# Interface mutations in a minibinder designed against a bacterial universal stress protein

The starting design was a 67-residue minibinder that lay against a bacterial universal stress protein through its second helix, its third helix and the loop between them. All structures and binding outcomes described here were computed, and none was measured.

Target sequence: MIKIEKILFPTDFSACSKHALKYALDIAVERGAKLYILHVIPKINVPVGTGGLTFPVSKLYEDMENEAKKNIYRLVPKRFMEKIQVENIIIRGTPFQEINKAAQKYDIDLITIATHGRTGLSHAILGSTAERVVRTAPCPVLCVRYRER

Starting binder sequence: NDDDDNLSKSELEQKASDLFREQIQFQKDVLGYGMEPEDLKDPGDKAKYKSITQQITSVLKKLKKKQ

Computed backbone of the complex, before any changes:
Amino acid sequence: MIKIEKILFPTDFSACSKHALKYALDIAVERGAKLYILHVIPKINVPVGTGGLTFPVSKLYEDMENEAKKNIYRLVPKRFMEKIQVENIIIRGTPFQEINKAAQKYDIDLITIATHGRTGLSHAILGSTAERVVRTAPCPVLCVRYRER
Amino acid sequence: NDDDDNLSKSELEQKASDLFREQIQFQKDVLGYGMEPEDLKDPGDKAKYKSITQQITSVLKKLKKKQ
């Protein structure tokens, strides 16, 4: 029997990601697995030639971190919190790199990730982060497609 | 934007913050989780992203002048 004791769920809080969460939750309950929920705050790109440090980027990061804490706190329905262990992780960085680092750090058995973002308007079959994670992850990746009706 | 010349330092800082958030949200809306700017393929999406970046550049340059 394939061992699934630790599941990593990266999220950008989009509808597509929240759809993928349903799969991660069901697998975690069925297997008695611990669920790690990861949100990566992307690096802010300051345009070259604008004088660099005139804008308080640290305050913007703090605000985004505080918003992420609120969103991640509300993400998992309370009925699941009684059934599974959940650990929330918020970190700054490049999403696919931080996902792979977390998978190694926590010895993750399965990554569950959405294939697309909020609207599904992308012309790609996979979003760039999902594609890079599938290529480079140290464990199996379940890609959950958002089904539009 | 010439109307931005009348903004205070704190108003420019808030405008820059709002524009950075708009840029990040636009990327999330178009491509979803963890999008990089190079992943934009649609010419309209590229133009929108460039417009937001140009507005950021303008505001940051004006903010520098008020230092």

On helix 2, binder F20 nestled among target I44, V46, P47, F55 and L60, while binder A16 and S17 also met target F55. Binder I24 touched target M64, and binder R21 and D29 formed salt bridges with target E67 and R118, respectively. In the loop, binder Y33 lay against target T11, D12, P95 and T129. On helix 3, binder T53, I56, T57, L60 and K64 ran along target P47, T50, T54 and F55.

Each design added one mutation to the incumbent, the best design up to that point. All mutations were in the binder.

## Helix 2 and the adjoining loop

The first design, K28->T in helix 2, ranked higher than the start and became the incumbent. The lysine had only grazed target H39 and R118, whereas the threonine rested against target D12. A short, neutral side chain may have fitted better than a long, positive one so close to an arginine.

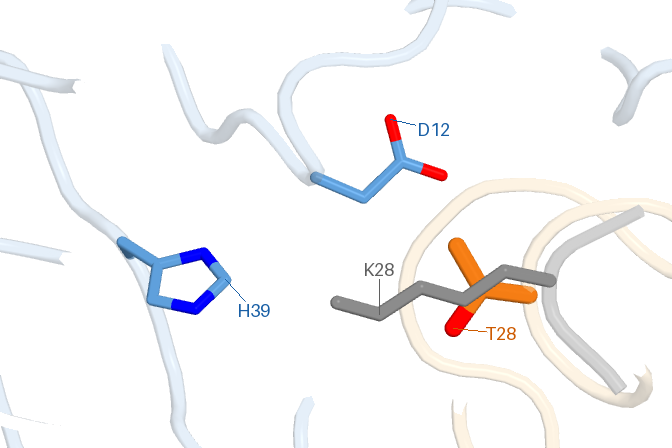
Binder K28->T beside target D12 and H39, with the old side chain gray, the new one orange and target residues blue. Here and below, any dashes link polar atoms that lie close in one sampled model; the description keeps to bonds found in a majority of the models.

F20->A, earlier in the same helix, ranked lower and was discarded. The phenyl ring had reached target I44, V46, P47, F55 and L60, but alanine kept only a faint contact with the last of these. Binder I56 also lost target P47. New contacts from binder Q23 and I24 to target N45 and I44 apparently could not make up for uncovering this hydrophobic patch.

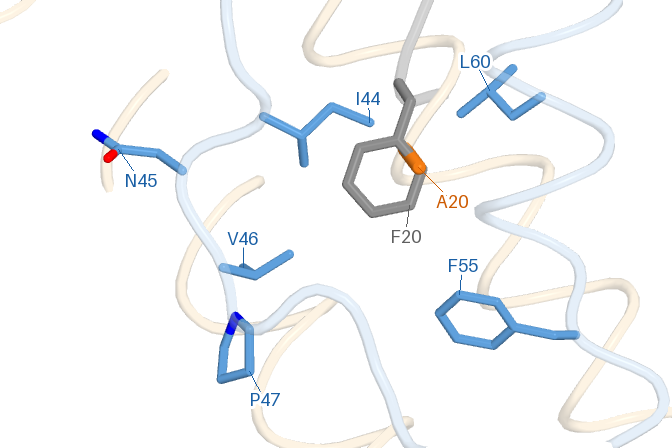
Binder F20->A among target I44, N45, V46, P47, F55 and L60.

With G34->S in the loop, the design ranked about level with the incumbent, and glycine stayed. The glycine backbone had formed a hydrogen bond to target T129, while serine had no consistent partner. That bond seemed to contribute little in this setting.

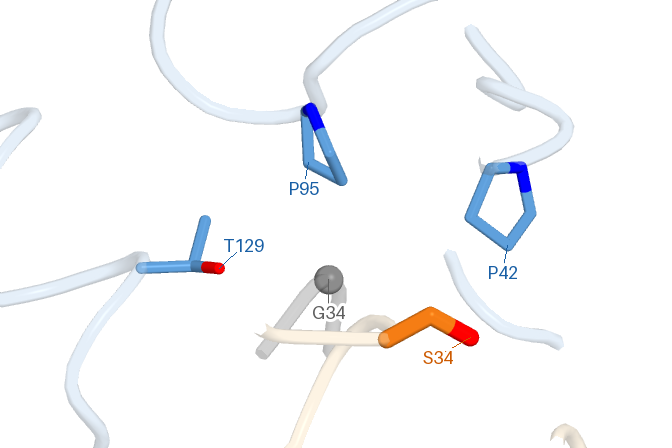
Binder G34->S with target P42, P95 and T129.

The mutation D29->Y, near the end of helix 2, gave a lower rank and was dropped. Aspartate had lain against target R118, with a hydrogen bond joining their backbones. Tyrosine spread across target D12, G117 and R118 and made a hydrogen bond to the arginine, but the backbone pairing was gone. That pairing, or a negative charge beside the arginine, probably mattered more than the broader contact.

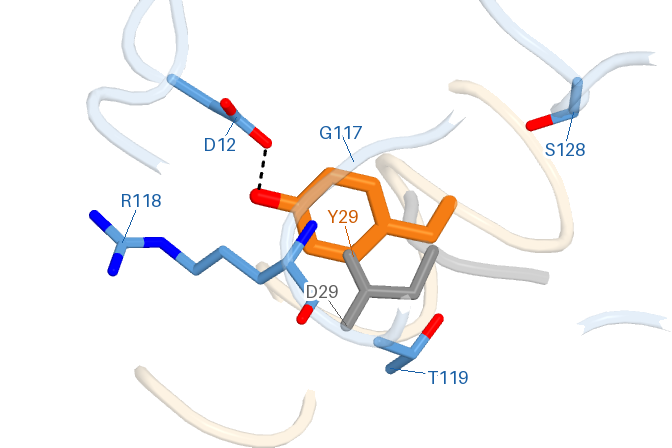
Binder D29->Y with target D12, G117, R118, T119 and S128, the old binder superposed on the new pose.

## The helical faces around target P47 and F55

In helix 3, L60->F left the rank essentially unchanged and was not adopted. Leucine had contacted target T50 and F55, and phenylalanine extended this to target V46, P47 and L53. Binder E13 and L63 gained contacts too, while binder F20 exchanged target V46 for N45. The contacts did not explain why a larger hydrophobic footprint brought no advantage.

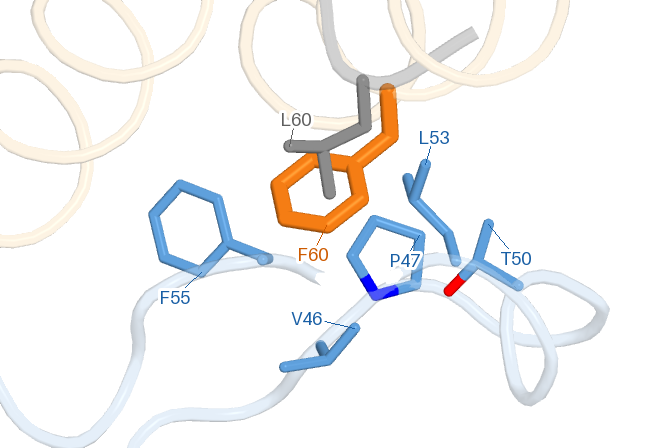
Binder L60->F with target V46, P47, T50, L53 and F55.

The design carrying E13->Q in helix 2 ranked alongside the incumbent and did not replace it. Glutamate had leaned on target P56, whereas glutamine only brushed target F55 and P56. Neither the charge nor the closer contact appeared important at this position.

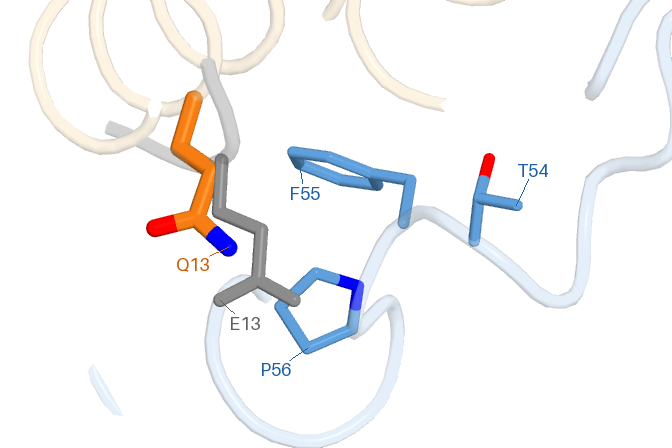
Binder E13->Q with target T54, F55 and P56.

T53->M in helix 3 made no appreciable difference to the rank, so threonine remained. Methionine turned a marginal contact with target P47 into a firm one. Elsewhere, binder S17 met target F55 and binder Q23 formed a hydrogen bond to the backbone of target N45. As at binder position 60, more contact near target P47 did not translate into better predicted binding.

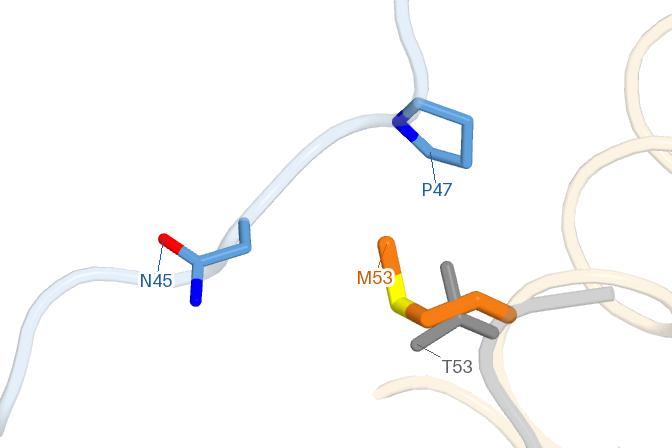
Binder T53->M with target N45 and P47.

## The end of helix 2 and the connecting loop

The loop mutation Y33->F ranked about the same as the incumbent and was not carried forward. Tyrosine had touched target T11, D12 and I99, with hydrogen bonds to the backbones of target T11 and V40 and from its own backbone to target T129. Phenylalanine, which lacks the hydroxyl, gave these up and lay against target T94. The contacts alone did not account for so little change in rank.

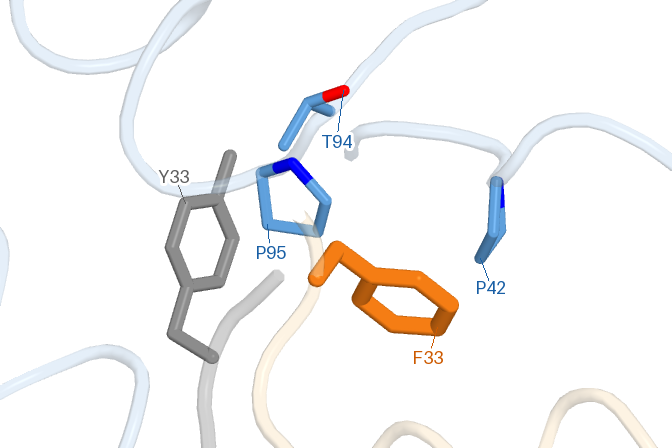
Binder Y33->F with target P42, T94 and P95, the old binder superposed on the new pose.

At the end of helix 2, L31->G ranked higher and joined K28->T in the incumbent. Leucine had scarcely reached target G127, and glycine made similarly light contact with target G127 and S128. Binder I24 lost target M64, so the contacts offered no clear reason for the gain. Possibly glycine let the chain turn out of the helix more easily, at the cost of a side chain that had done little.

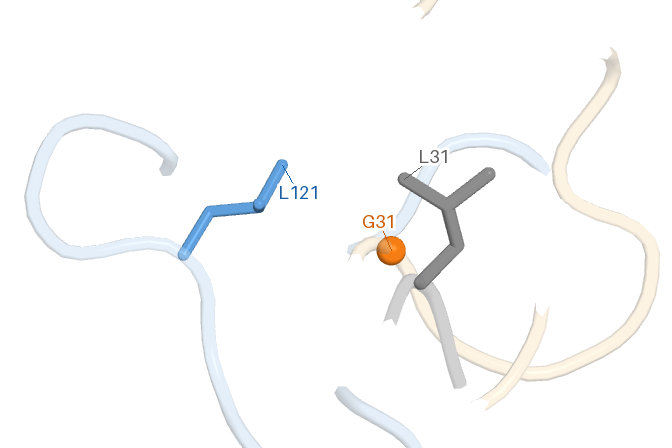
Binder L31->G with target L121.

Y33->H in the loop ranked far higher, giving an incumbent with T28, G31 and H33. In the preceding incumbent, tyrosine had contacted target P10, T11, D12 and P95, with hydrogen bonds to target V40 and T129. Histidine kept the contacts with target P10, T11, D12 and P95 and also fitted against I113 and T129. Its backbone now bonded to target D12, and the tyrosine's hydrogen bonds were gone.

Nearby, the backbone of binder G31 gained hydrogen bonds to target T129, and binder I24 recovered target M64. A smaller ring that was still polar may have let the whole turn settle more closely, which would also fit the lack of benefit from phenylalanine. Histidine was tried only with G31 present, however, and phenylalanine only without it, so any dependence on that glycine remained unknown.

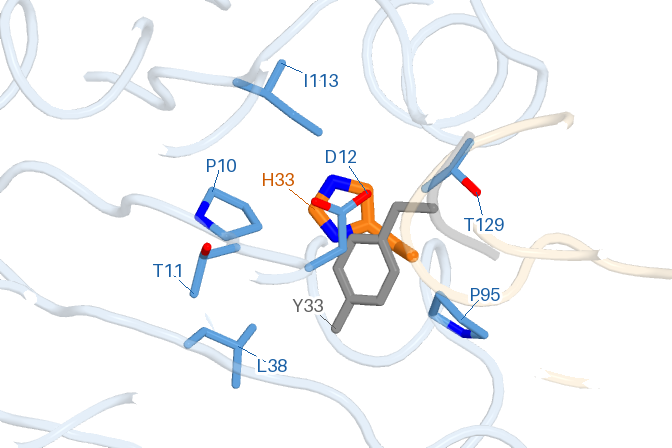
Binder Y33->H among target P10, T11, D12, L38, P95, I113 and T129.

At the next loop position, G34->L ranked far lower and was rejected. Glycine had sat just within reach of target P42 and P95, while leucine found no stable contact. Binder M35 gained target T94, but binder G31 and G32 lost their backbone hydrogen bonds to target T129. The bulky side chain probably distorted the turn, so that the cost fell on its neighbors.

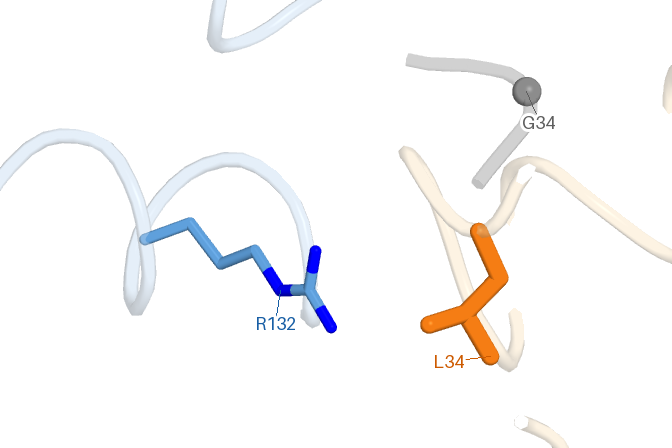
Binder G34->L with target R132, the old binder superposed on the new pose.

The rank held roughly steady with E36->P, further along the loop, and the incumbent stood. Both glutamate and proline rested on target T94, and binder D39 traded its packing against target S128 for a hydrogen bond to it. This position seemed to tolerate both loss of charge and a more rigid backbone.

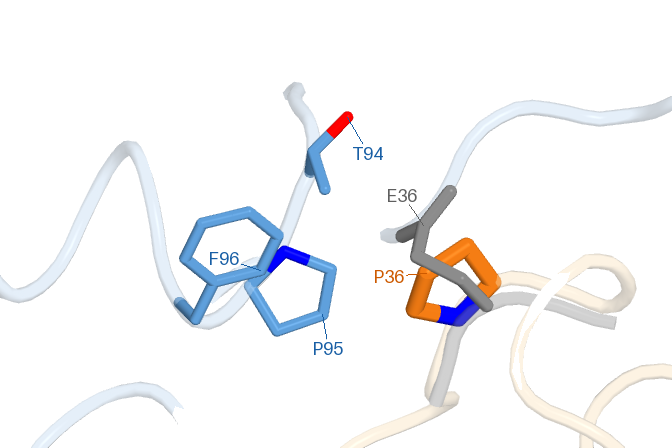
Binder E36->P with target T94, P95 and F96.

A design with M35->H in the loop ranked lower and was set aside. Methionine had skimmed target S128 and T129, and histidine formed a hydrogen bond to S128. However, binder H33 no longer reached target I113. The new bond may have come at the expense of how well H33 was seated.

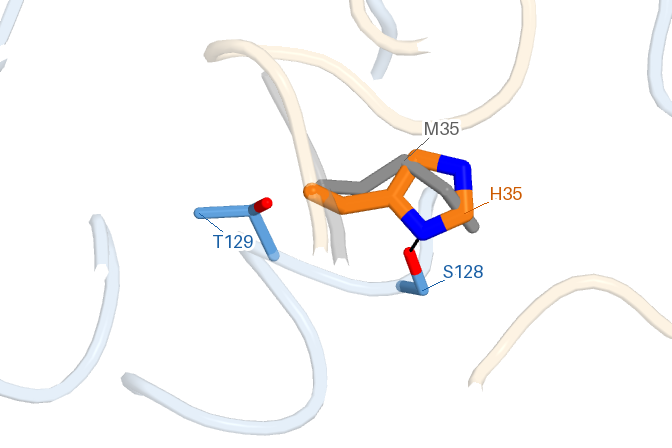
Binder M35->H with target S128 and T129.

## Helix 3

D45->I in helix 3 sent the design far lower in rank, and aspartate was retained. It had formed a salt bridge with target R118, whereas isoleucine made no lasting contact. Binder E13, F20 and I24 lost target P56, P47 and M64, respectively, although binder S17, Q23 and G34 gained interactions. Loss of the charge pair was the likeliest cause, consistent with the result at binder D29 beside the same arginine.

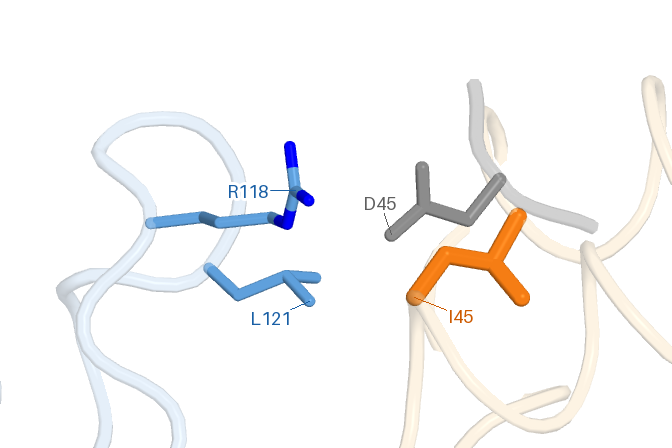
Binder D45->I with target R118 and L121.

L60->I, later in that helix, ranked lower and was not kept. Leucine had spanned target T50 and F55, but isoleucine held only T50. Binder G31 also lost a hydrogen bond to target T129, while binder E13 gained target F55 and binder K64 bonded to the backbone of target T50. Leucine and phenylalanine both reached target F55 and had ranked alike, so isoleucine, which branches nearer the backbone, may have had an unsuitable shape for that contact.

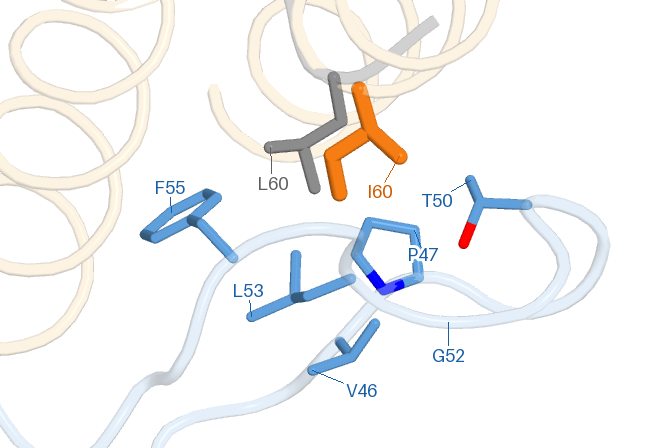
Binder L60->I with target V46, P47, T50, G52, L53 and F55.

## The positions flanking binder H33

The design with G32->H, at the start of the loop, ranked far lower, leaving the incumbent in place. The glycine backbone had bonded to target T129; histidine made no persistent contact, and the binder shifted on the target. Binder G31 lost its backbone pairing with target T129, binder T28 lost target D12, and binder F20 lost target P47. New contacts with target N45 and T119 evidently did not compensate. The turn may have needed glycine's small size or its unusual backbone angles, although only histidine was tried here.

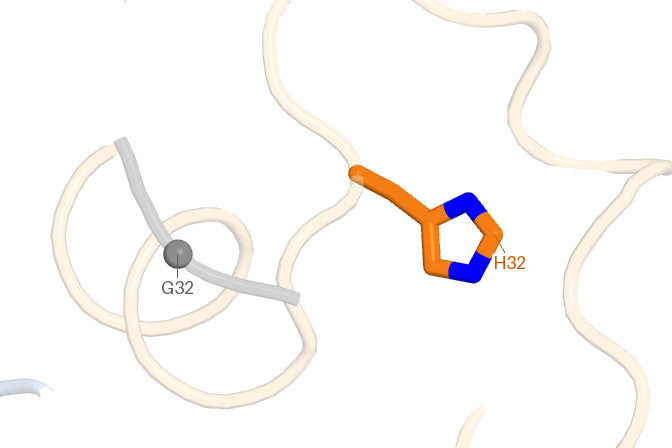
Binder G32->H, the old binder superposed on the new pose, with no target residue near enough to be drawn.

G34->S, now made in the loop carrying H33, again ranked about level with the incumbent and was not adopted. Serine made firmer contact with target P42 than glycine had, and binder E36 gained target F96, while binder F20 and Q67 lost target P47 and T54, respectively. Together with the leucine result, this suggested room for a small side chain but not a bulky one.

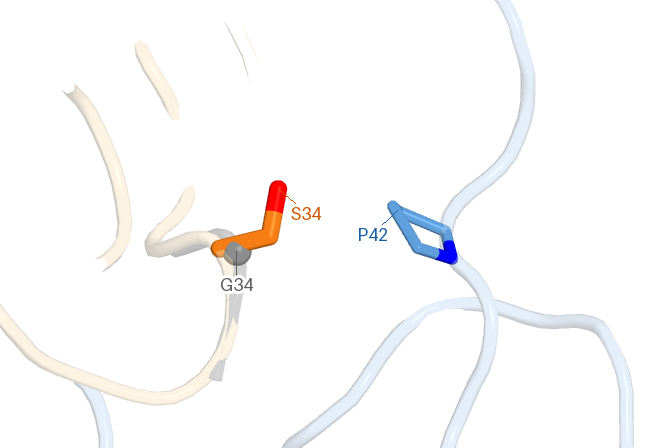
Binder G34->S with target P42.

## The interface as a whole

The best design combined K28->T, L31->G and Y33->H. It ranked far higher than the starting design, and its interface was predicted with confidence.

Final binder sequence: NDDDDNLSKSELEQKASDLFREQIQFQTDVGGHGMEPEDLKDPGDKAKYKSITQQITSVLKKLKKKQ

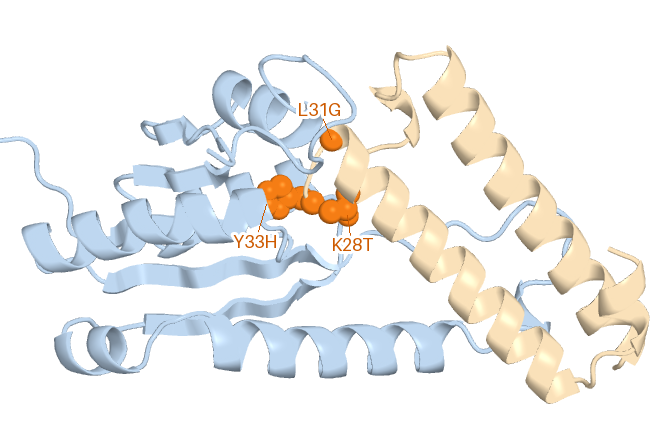
The final complex, with the target pale blue, the binder pale orange and side chains that differ from the start shown as orange spheres.

The predictions favored a binder that covered the target's hydrophobic patch around P47 and F55, using a large nonpolar side chain such as phenylalanine at binder position 20 and leucine or phenylalanine at position 60. Beside target R118, they favored aspartate at binder positions 29 and 45. At binder position 28, they preferred a compact threonine, resting on target D12, to lysine.

Around the loop, the predictions favored histidine at binder position 33, seated among target P10, T11, D12, P95, I113 and T129. They also favored glycines at binder positions 31 and 32, whose backbones bonded to target T129, along with glycine or serine at 34 and methionine over histidine at 35. The substitutions tried at binder positions 13, 36 and 53 made little difference. The changes to avoid, on these predictions, were truncating binder F20, placing isoleucine at position 60, replacing either aspartate with a bulky neutral residue, and crowding the turn at positions 32 or 34.